Swapping side chains on a nanobody against a nuclear transport factor 2 family protein

The target is a nuclear transport factor 2 family protein from Micrococcaceae: MDEENKDVIRRVYDLLAEGKLAEVMELFAPDAVWSMPGQNALTGEWRGRDAIMNELLPKIAEFSGSTFRATLIDVADGGEHSFALRRSQAERDGQSIDYLLCDVLRIEDGLIRSIQTYPWDARAQDAFWR

The starting nanobody, numbered sequentially like the target: QVQLQESGGGLVQAGGSLRLSCTVSGRPFSGSVMGWFRQAAGKGREFVAAMRLSTDRTYHTDSVKGRFTISKDSAKNTMYLQMNSLKPEDTAVYYCAHWILLNLNFSPDSVNNWGQGTQVTVSS

In silico complex, binder last:
Amino acid sequence: MDEENKDVIRRVYDLLAEGKLAEVMELFAPDAVWSMPGQNALTGEWRGRDAIMNELLPKIAEFSGSTFRATLIDVADGGEHSFALRRSQAERDGQSIDYLLCDVLRIEDGLIRSIQTYPWDARAQDAFWR
Amino acid sequence: QVQLQESGGGLVQAGGSLRLSCTVSGRPFSGSVMGWFRQAAGKGREFVAAMRLSTDRTYHTDSVKGRFTISKDSAKNTMYLQMNSLKPEDTAVYYCAHWILLNLNFSPDSVNNWGQGTQVTVSS
């Protein structure tokens, strides 16, 4: 189970690197929730696979002018929760951001149920995605 | 959901022009792109041109820059590909596409919705 959960996370990033967003979303439960912190345009609870795919991801693409990149650095599984350390990079209006984030995930039956995102540099995130 | 219908394909002489249309029904995602891919016989689908619907920012593959122009008519929910100075190597089935362009990787695997395709044949 713990190796299976880590493999789900690794598969997400493999598919993301290949641009296969529809396949990425198949690794999410239909009612999955992605919680984004802060006070910026991405902030909130994005409820459901459809909201993540049709609202959150398009906002990221638009605000970054399609320069967004997420790279998986490490994964861990503690049983009830899994953890992903990632590097996110993007450019916007001549400025760039490059920072670490930790996602806390619940994965059940091979599907992501929830993600809470914790940025290392919350001030930079708020400023960039405002 | 979003449905795409191409029209305007056909046979044209090298050096000629053709305009493809893609009519959109349904609600496109805010911040998404629409555009065109093409597939020559025996090959995979390759990116041609795209436009981000919210900003009108355009992208073109190198081989069509200066020859093809993508545009839209929001009142008619229609996107256009104006193809000028056509060459035999432009012969392909052209597909209208709608997707999220998260990064500048124009892979057909990222496409959310495809049209049915329209044949463009450029004779020498």
């Amino acid at each position: 189970m713990d190796e299976e959960n880590k493999d789900v996370i690794r598969r997400v990033y493999d598919l993301l690197a290949e641009g296969k967003l529809a396949e990425v979303m198949e690794l999410f439960a239909p009612d999955a929730v992605w919680s984004m912190p802060g006070q910026n345009a991405l902030t909130g609870e994005w409820r459901g696979r459809d909201a993540i795919m049709n609202e959150l991801l398009p906002k990221i693409a638009e605000f970054s002018g399609s320069t967004f990149r997420a790279t998986l650095i490490d994964v861990a599984d503690g049983g009830e929760h899994s953890f992903a350390l990632r590097r996110s990079q993007a450019e916007r209006d001549g400025q760039s951001i490059d920072y670490l984030l930790c996602d806390v995930l619940r994965i059940e039956d091979g599907l992501i149920r929830s993600i809470q995102t914790y940025p290392w540099d919350a001030r930079a995130q708020d400023a960039f995605w405002r | 959901q979003v449905q795409l219908q191409e029209s305007g394909g056909g046979l044209v002489q090298a050096g000629g022009s053709l305009r493809l249309s893609c009519t959109v029904s349904g609600r496109p995602f805010s911040g998404s792109v629409m555009g065109w891919f093409r597939q020559a016989a025996g090959k995979g689908r390759e990116f041609v041109a795209a436009m981000r619907l919210s900003t009108d920012r355009t992208y073109h593959t190198d081989s069509v820059k200066g020859r093809f122009t993508i545009s839209k008519d929001s009142a008619k929910n229609t996107m256009y590909l104006q193809m000028n100075s056509l060459k035999p190597e432009d012969t392909a089935v052209y597909y209208c596409a709608h997707w999220i362009l998260l990064n500048l990787n124009f892979s057909p695997d990222s496409v959310n919705n495809w049209g049915q395709g329209t044949q463009v044949t450029v004779s020498s």

All structures here were computed, and every outcome comes from comparing predicted interfaces, with nothing measured.

The first trial made two swaps in the nanobody, R52->E and L102->M, and predicted affinity fell sharply. The variant could not be placed reliably on the target. In CDR2, R52 had hydrogen-bonded to the target's S66 and A61 backbone and rested against E62, so a glutamate there may have been repelled by that acid. In CDR3, L102 had sat among the target's L21, I60, A61 and F68. The starting design stayed as the baseline.

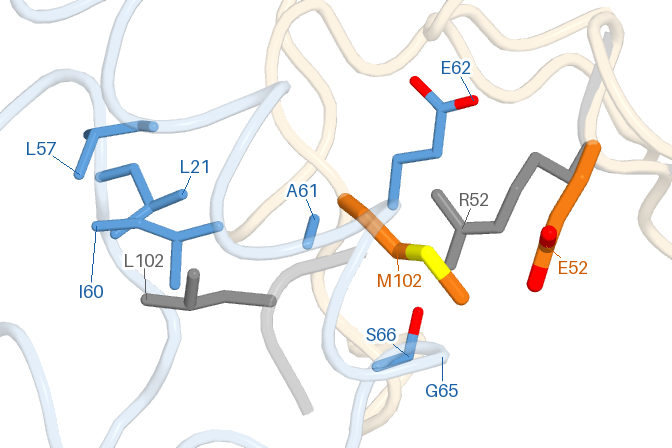
R52->E and L102->M laid onto the earlier pose, with old side chains gray, new ones orange and target residues, including L21, E62 and S66, blue. The close-ups each come from a single predicted structure, whose polar contacts are dashed; a bond that most other predictions lack is treated as absent in the text.

Next came F29->T in CDR1 and N103->T in CDR3, a pair predicted to strengthen binding. T29 met the target's N54 and P58 just as the phenylalanine had, while position 103 still only grazed the target. The nanobody's R52 gained contact with A61, but its I100 lost M53 and its L102 lost a backbone hydrogen bond to F68. These contacts did not explain the gain. Both threonines entered the baseline.

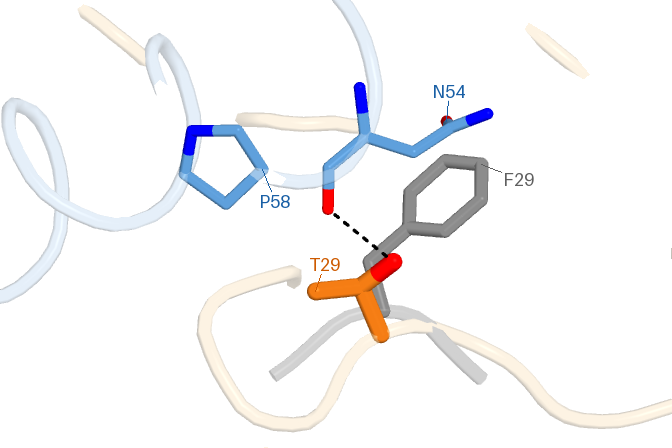
F29->T beside the target's N54 and P58.

With S54->K and N105->F, the nanobody was expected to be a weaker binder. F105 reached the target's L16, A17, G19 and R69, where asparagine had made little contact, but K54 gave up serine's hydrogen bond to the target's E62. The pose shifted, and the nanobody's R52 formed a salt bridge with E62 while losing its bond to S66. The new contacts apparently did not make up for the old ones.

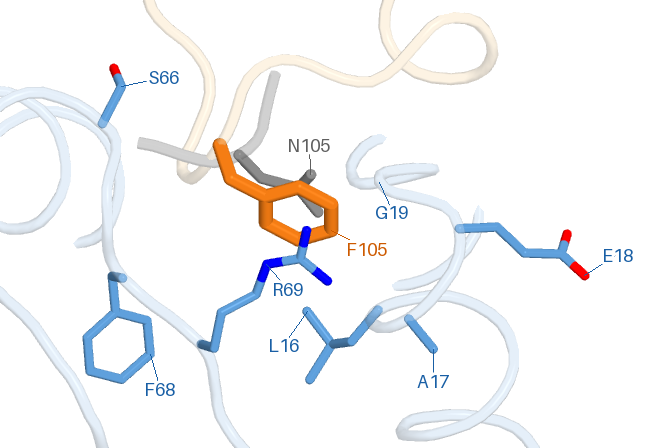
N105->F near the target's L16, A17, G19 and R69, with the old binder laid onto the new pose.

The trial of R52->G and S110->A was predicted to be harmful. A110 touched the target's G19 as serine had, but glycine, having no side chain, lost all of arginine's contacts with A61, E62 and S66. That loss was the likelier cause, and the baseline stood.

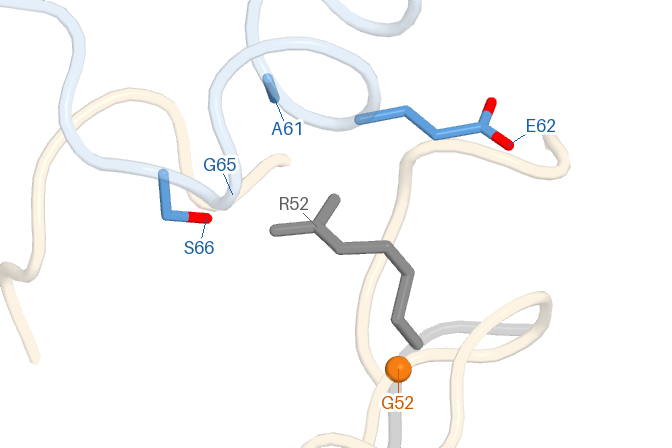
R52->G with the target's A61, E62, G65 and S66.

Combining T29->L with L104->R was predicted to diminish binding greatly, and left no dependable pose. L104 had lain against the target's S66, their backbones hydrogen-bonded. A long, charged arginine may have fitted poorly there, though the leucine introduced near the target's N54 and P58 could also have been responsible.

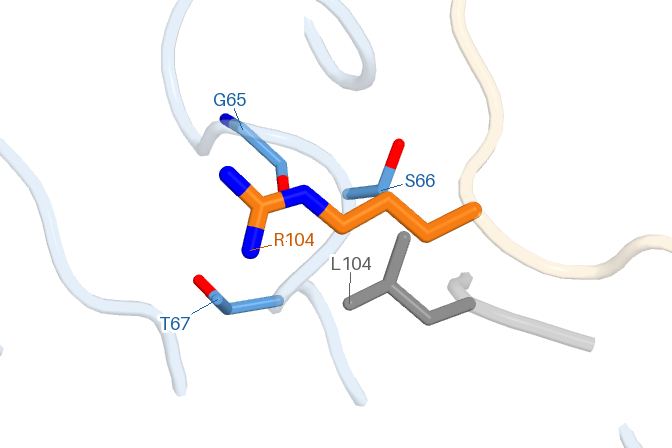
L104->R laid onto the earlier pose, by the target's G65, S66 and T67.

Swapping L102->I and T103->S made predicted affinity fall. I102 kept leucine's partners, added the target's L57 and restored the backbone bond to F68, while S103 stayed at the margin. The nanobody's R52 lost A61, but the contacts offered no clear reason for the decline. A longer list of neighbours need not mean a better fit.

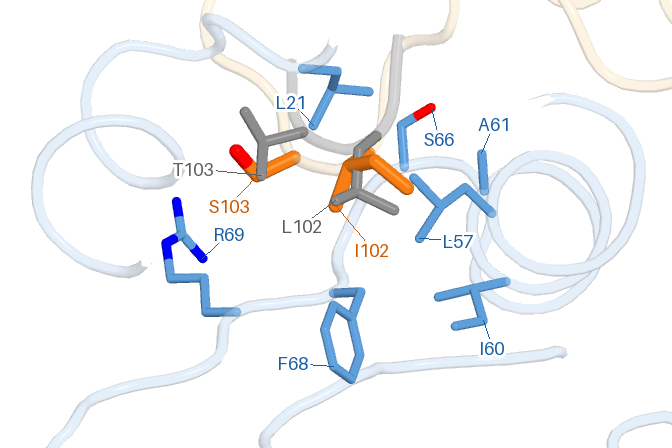
L102->I and T103->S with the target's L21, L57, I60, A61 and F68.

The following trial paired I100->K with L102->F and was expected to give a much weaker binder. Its position on the target was uncertain. I100 had nestled against the target's L21, L57 and P58, and burying a lysine's charge among such nonpolar side chains is usually costly. This trial alone could not separate that effect from the larger side chain at 102.

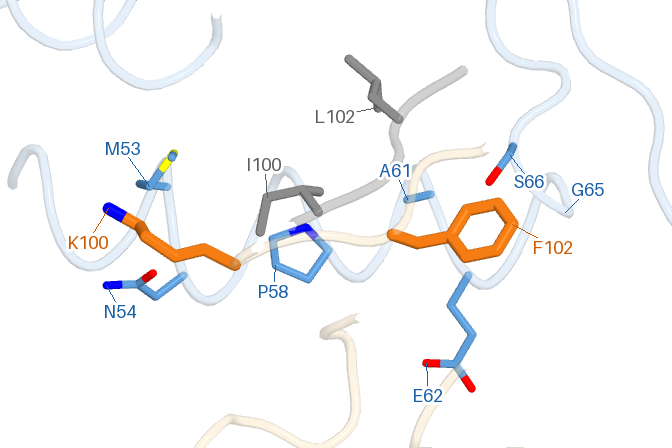
I100->K and L102->F laid onto the earlier pose, near the target's M53, N54, P58 and A61.

For T29->D with N105->D, predicted affinity dropped steeply and no trustworthy pose emerged. T29 had touched the target's N54 and P58, and N105 had skimmed A17, E18 and G19. The target is acidic overall, so two added negative charges, one near its E18, may have been unwelcome.

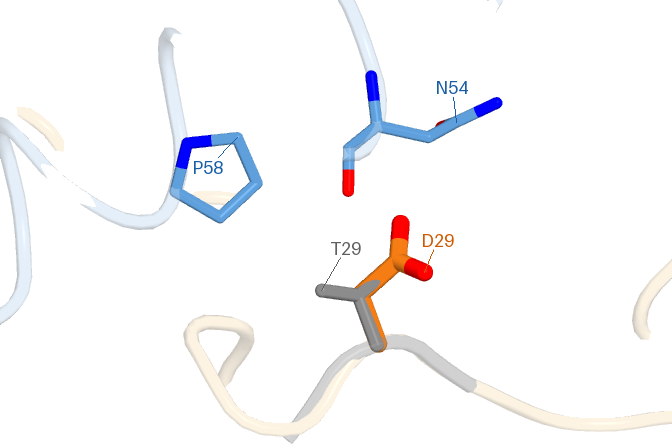
T29->D with the target's N54 and P58.

S32->G together with L104->N was predicted to be very harmful. The contacts changed little: N104 kept both the backbone bond and the contact with the target's S66, G32 lost a faint touch on P58, and the nanobody's R52 lost A61. A looser CDR1 or the loss of leucine's nonpolar bulk might have mattered, but the contacts did not account for so large an effect.

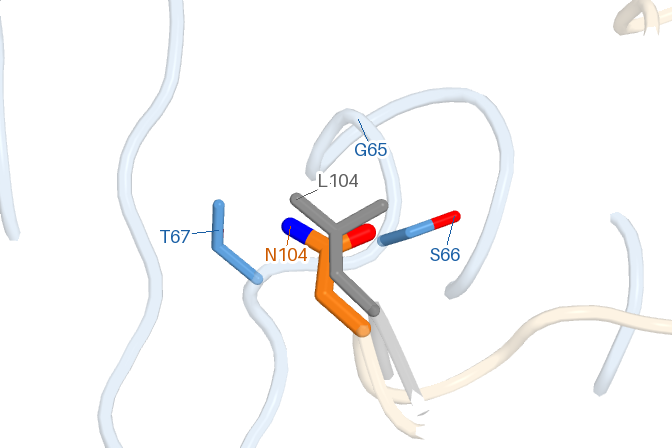
L104->N beside the target's G65, S66 and T67.

Two conservative swaps, I100->L and L104->M, were predicted to weaken binding. L100 added the target's M53 and A61 to isoleucine's partners, and M104 held on to S66. Both positions stayed hydrophobic and engaged, so the cost may have come from side-chain shape, which the contacts did not reveal. The baseline still differed from the start only by its two threonines.

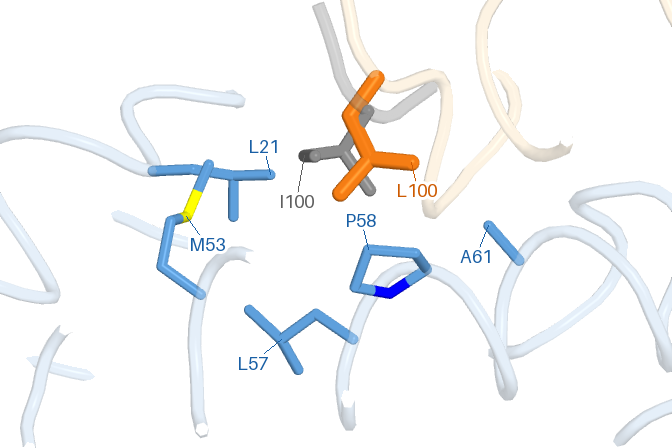
I100->L among the target's L21, M53, L57, P58 and A61.

When L102->F was combined with S110->V, predicted affinity rose. F102 kept the target's L21, I60 and F68, let go of A61 and reached L16 and L57, suggesting that the ring filled this hydrophobic pocket more fully. V110 lay against the target's G19, as serine had. The credit could not be divided, but the result pointed to I100->K as the trouble in the earlier trial containing F102. Both swaps joined the baseline.

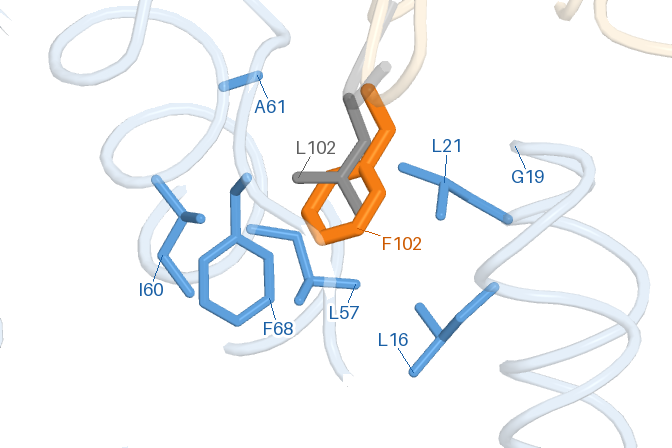
L102->F with the target's L16, L21, L57, I60 and F68.

The next trial, R52->G with F102->L, was predicted to diminish binding. Glycine again had no steady hold on the target, giving up arginine's contact with G65 and hydrogen bond to S66. Leucine kept most of the pocket but exchanged the target's L57 for A61. Both trials that removed the arginine side chain had now gone the same way.

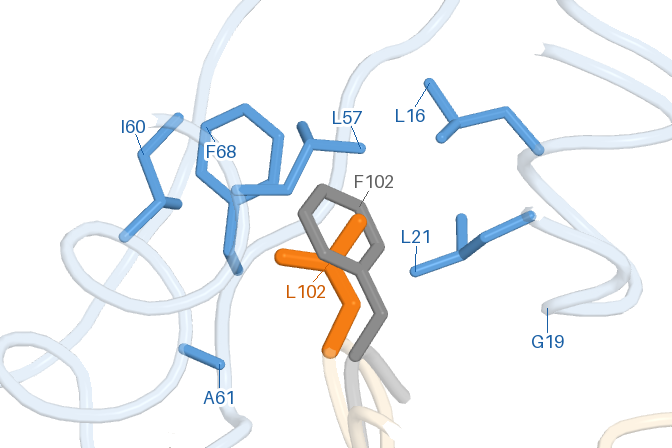
F102->L with the target's L16, L21, L57, I60 and A61.

A variant carrying I100->N and T103->N was expected to be a far weaker binder, and its placement was unreliable. In the baseline, I100 touched the target's L21, M53 and P58, and T103 touched A17. Asparagine at 103 had been tolerated in the starting design, so the polar amide on the nonpolar patch under position 100 was the stronger suspect.

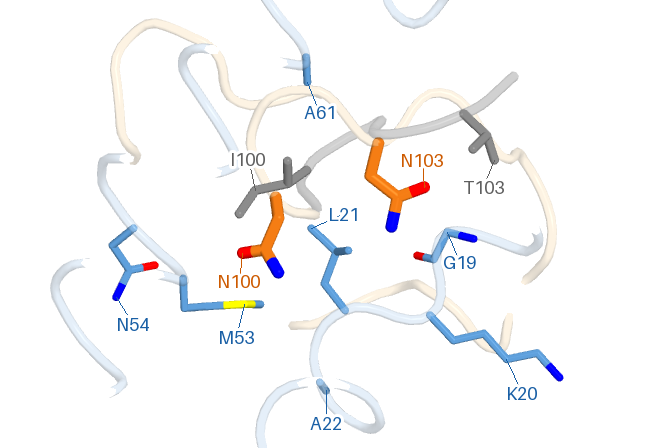
I100->N and T103->N laid onto the earlier pose, near the target's G19, L21, M53 and A61.

Predicted affinity fell heavily with S30->Y and I100->S, again without a settled pose. A small, polar serine would probably leave the target's L21, M53 and P58 poorly covered. Tyrosine also added bulk to CDR1, where S30 had only brushed the target's E62.

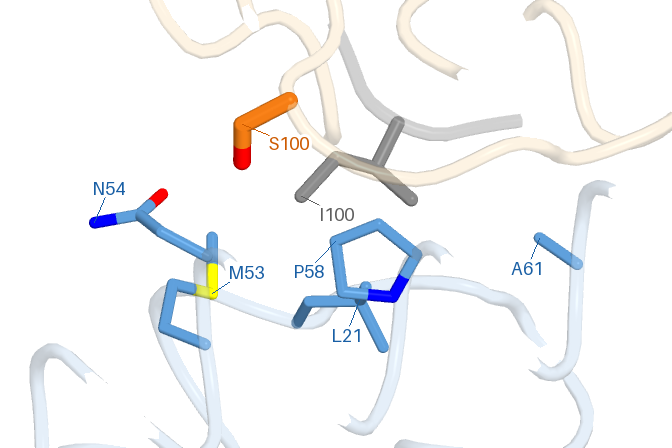
I100->S laid onto the earlier pose, by the target's L21, M53 and P58.

I100->V and D109->E were together predicted to weaken binding severely. No convincing pose was found, although each swap altered just one carbon. Valine may have been too short for the target's L21, M53 and P58, or glutamate may have disturbed CDR3 where D109 lightly met the target's K20.

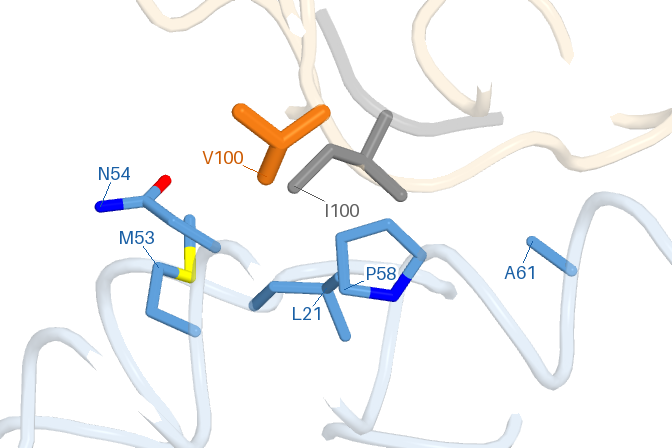
I100->V laid onto the earlier pose, by the target's L21, M53 and P58.

The pairing of F102->L with D109->Y was predicted to be strongly harmful. Leucine regained the target's A61 but lost L16 and L57. Y109 leaned on the target's K20 without aspartate's complementary charge. Even with added hydrogen bonds from the nanobody's T103 and L104, a less filled pocket and a missing acid were plausible costs. The baseline kept F102 and D109.

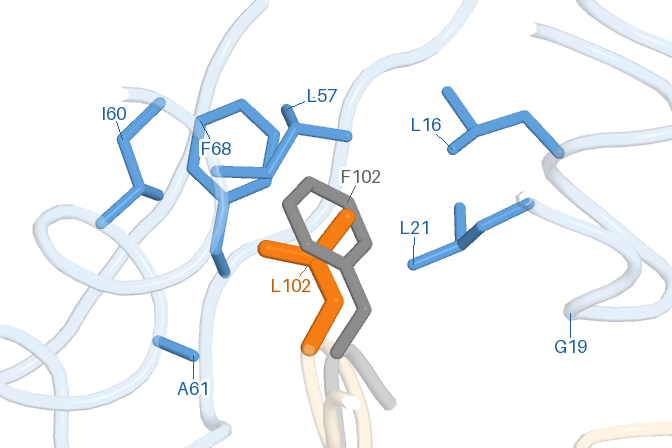
F102->L with the target's L16, L21, L57, A61 and F68.

V33->A in CDR1 and S107->G in CDR3 were predicted to boost binding. Neither position made steady contact with the target, before or after. Elsewhere, two salt bridges appeared, from the nanobody's R52 to the target's E62 and from its D109 to the target's K20. The smaller residues may have let the loops settle differently, an indirect effect that could not be assigned to either swap. Both were kept.

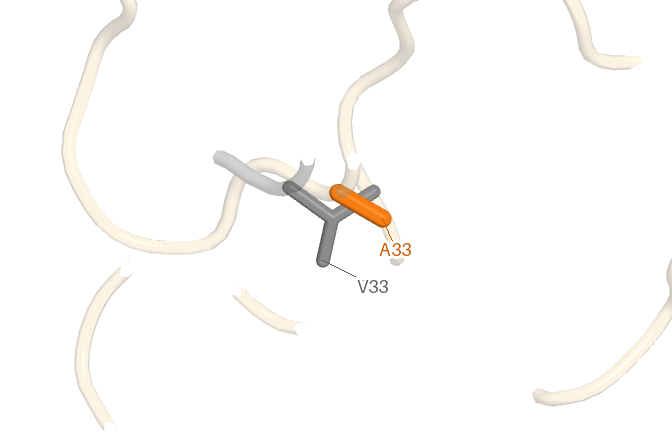
V33->A, with no target residue close enough to be drawn.

That baseline was the best design overall, carrying F29->T, V33->A, L102->F, N103->T, S107->G and S110->V. Its interface was modelled with confidence, and it was expected to be a much stronger binder than the start.

Its sequence: QVQLQESGGGLVQAGGSLRLSCTVSGRPTSGSAMGWFRQAAGKGREFVAAMRLSTDRTYHTDSVKGRFTISKDSAKNTMYLQMNSLKPEDTAVYYCAHWILFTLNFGPDVVNNWGQGTQVTVSS

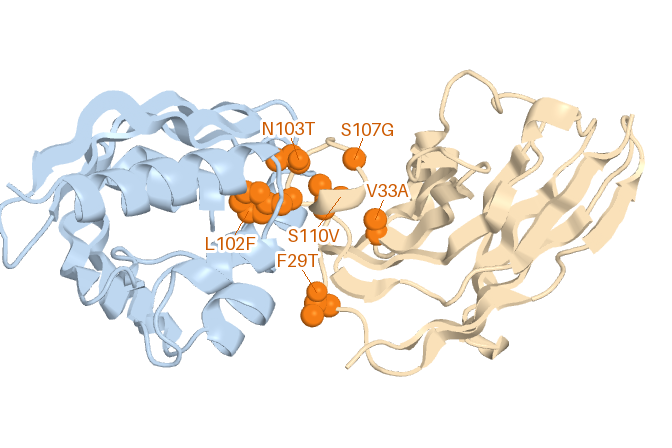
The whole final complex, with the target pale blue, the binder pale orange and the side chains that differ from the start as orange spheres.

For this target, the predictions favor a hydrophobic CDR3 centre with polar contacts around it. That means phenylalanine at nanobody position 102, in the pocket of the target's L16, L21, L57, I60 and F68, and isoleucine at 100, against L21, M53 and P58. Leucine at 104 lies on the target's S66, which also accepts or donates a hydrogen bond with the backbone of the nanobody's L101. Around this centre, they favor arginine at 52 for the target's E62 and S66, serine at 54 for E62, and aspartate at 109 for K20. The best design also had threonines at 29 and 103, valine at 110 and small residues at 33 and 107.

The predictions argue against charged, polar or shorter side chains at 100, where even leucine was part of a decline. They also discourage replacing R52 or L104, and adding acids near the target's E18 or E62. Since every trial changed two residues, these preferences remain inferences about what each position contributed.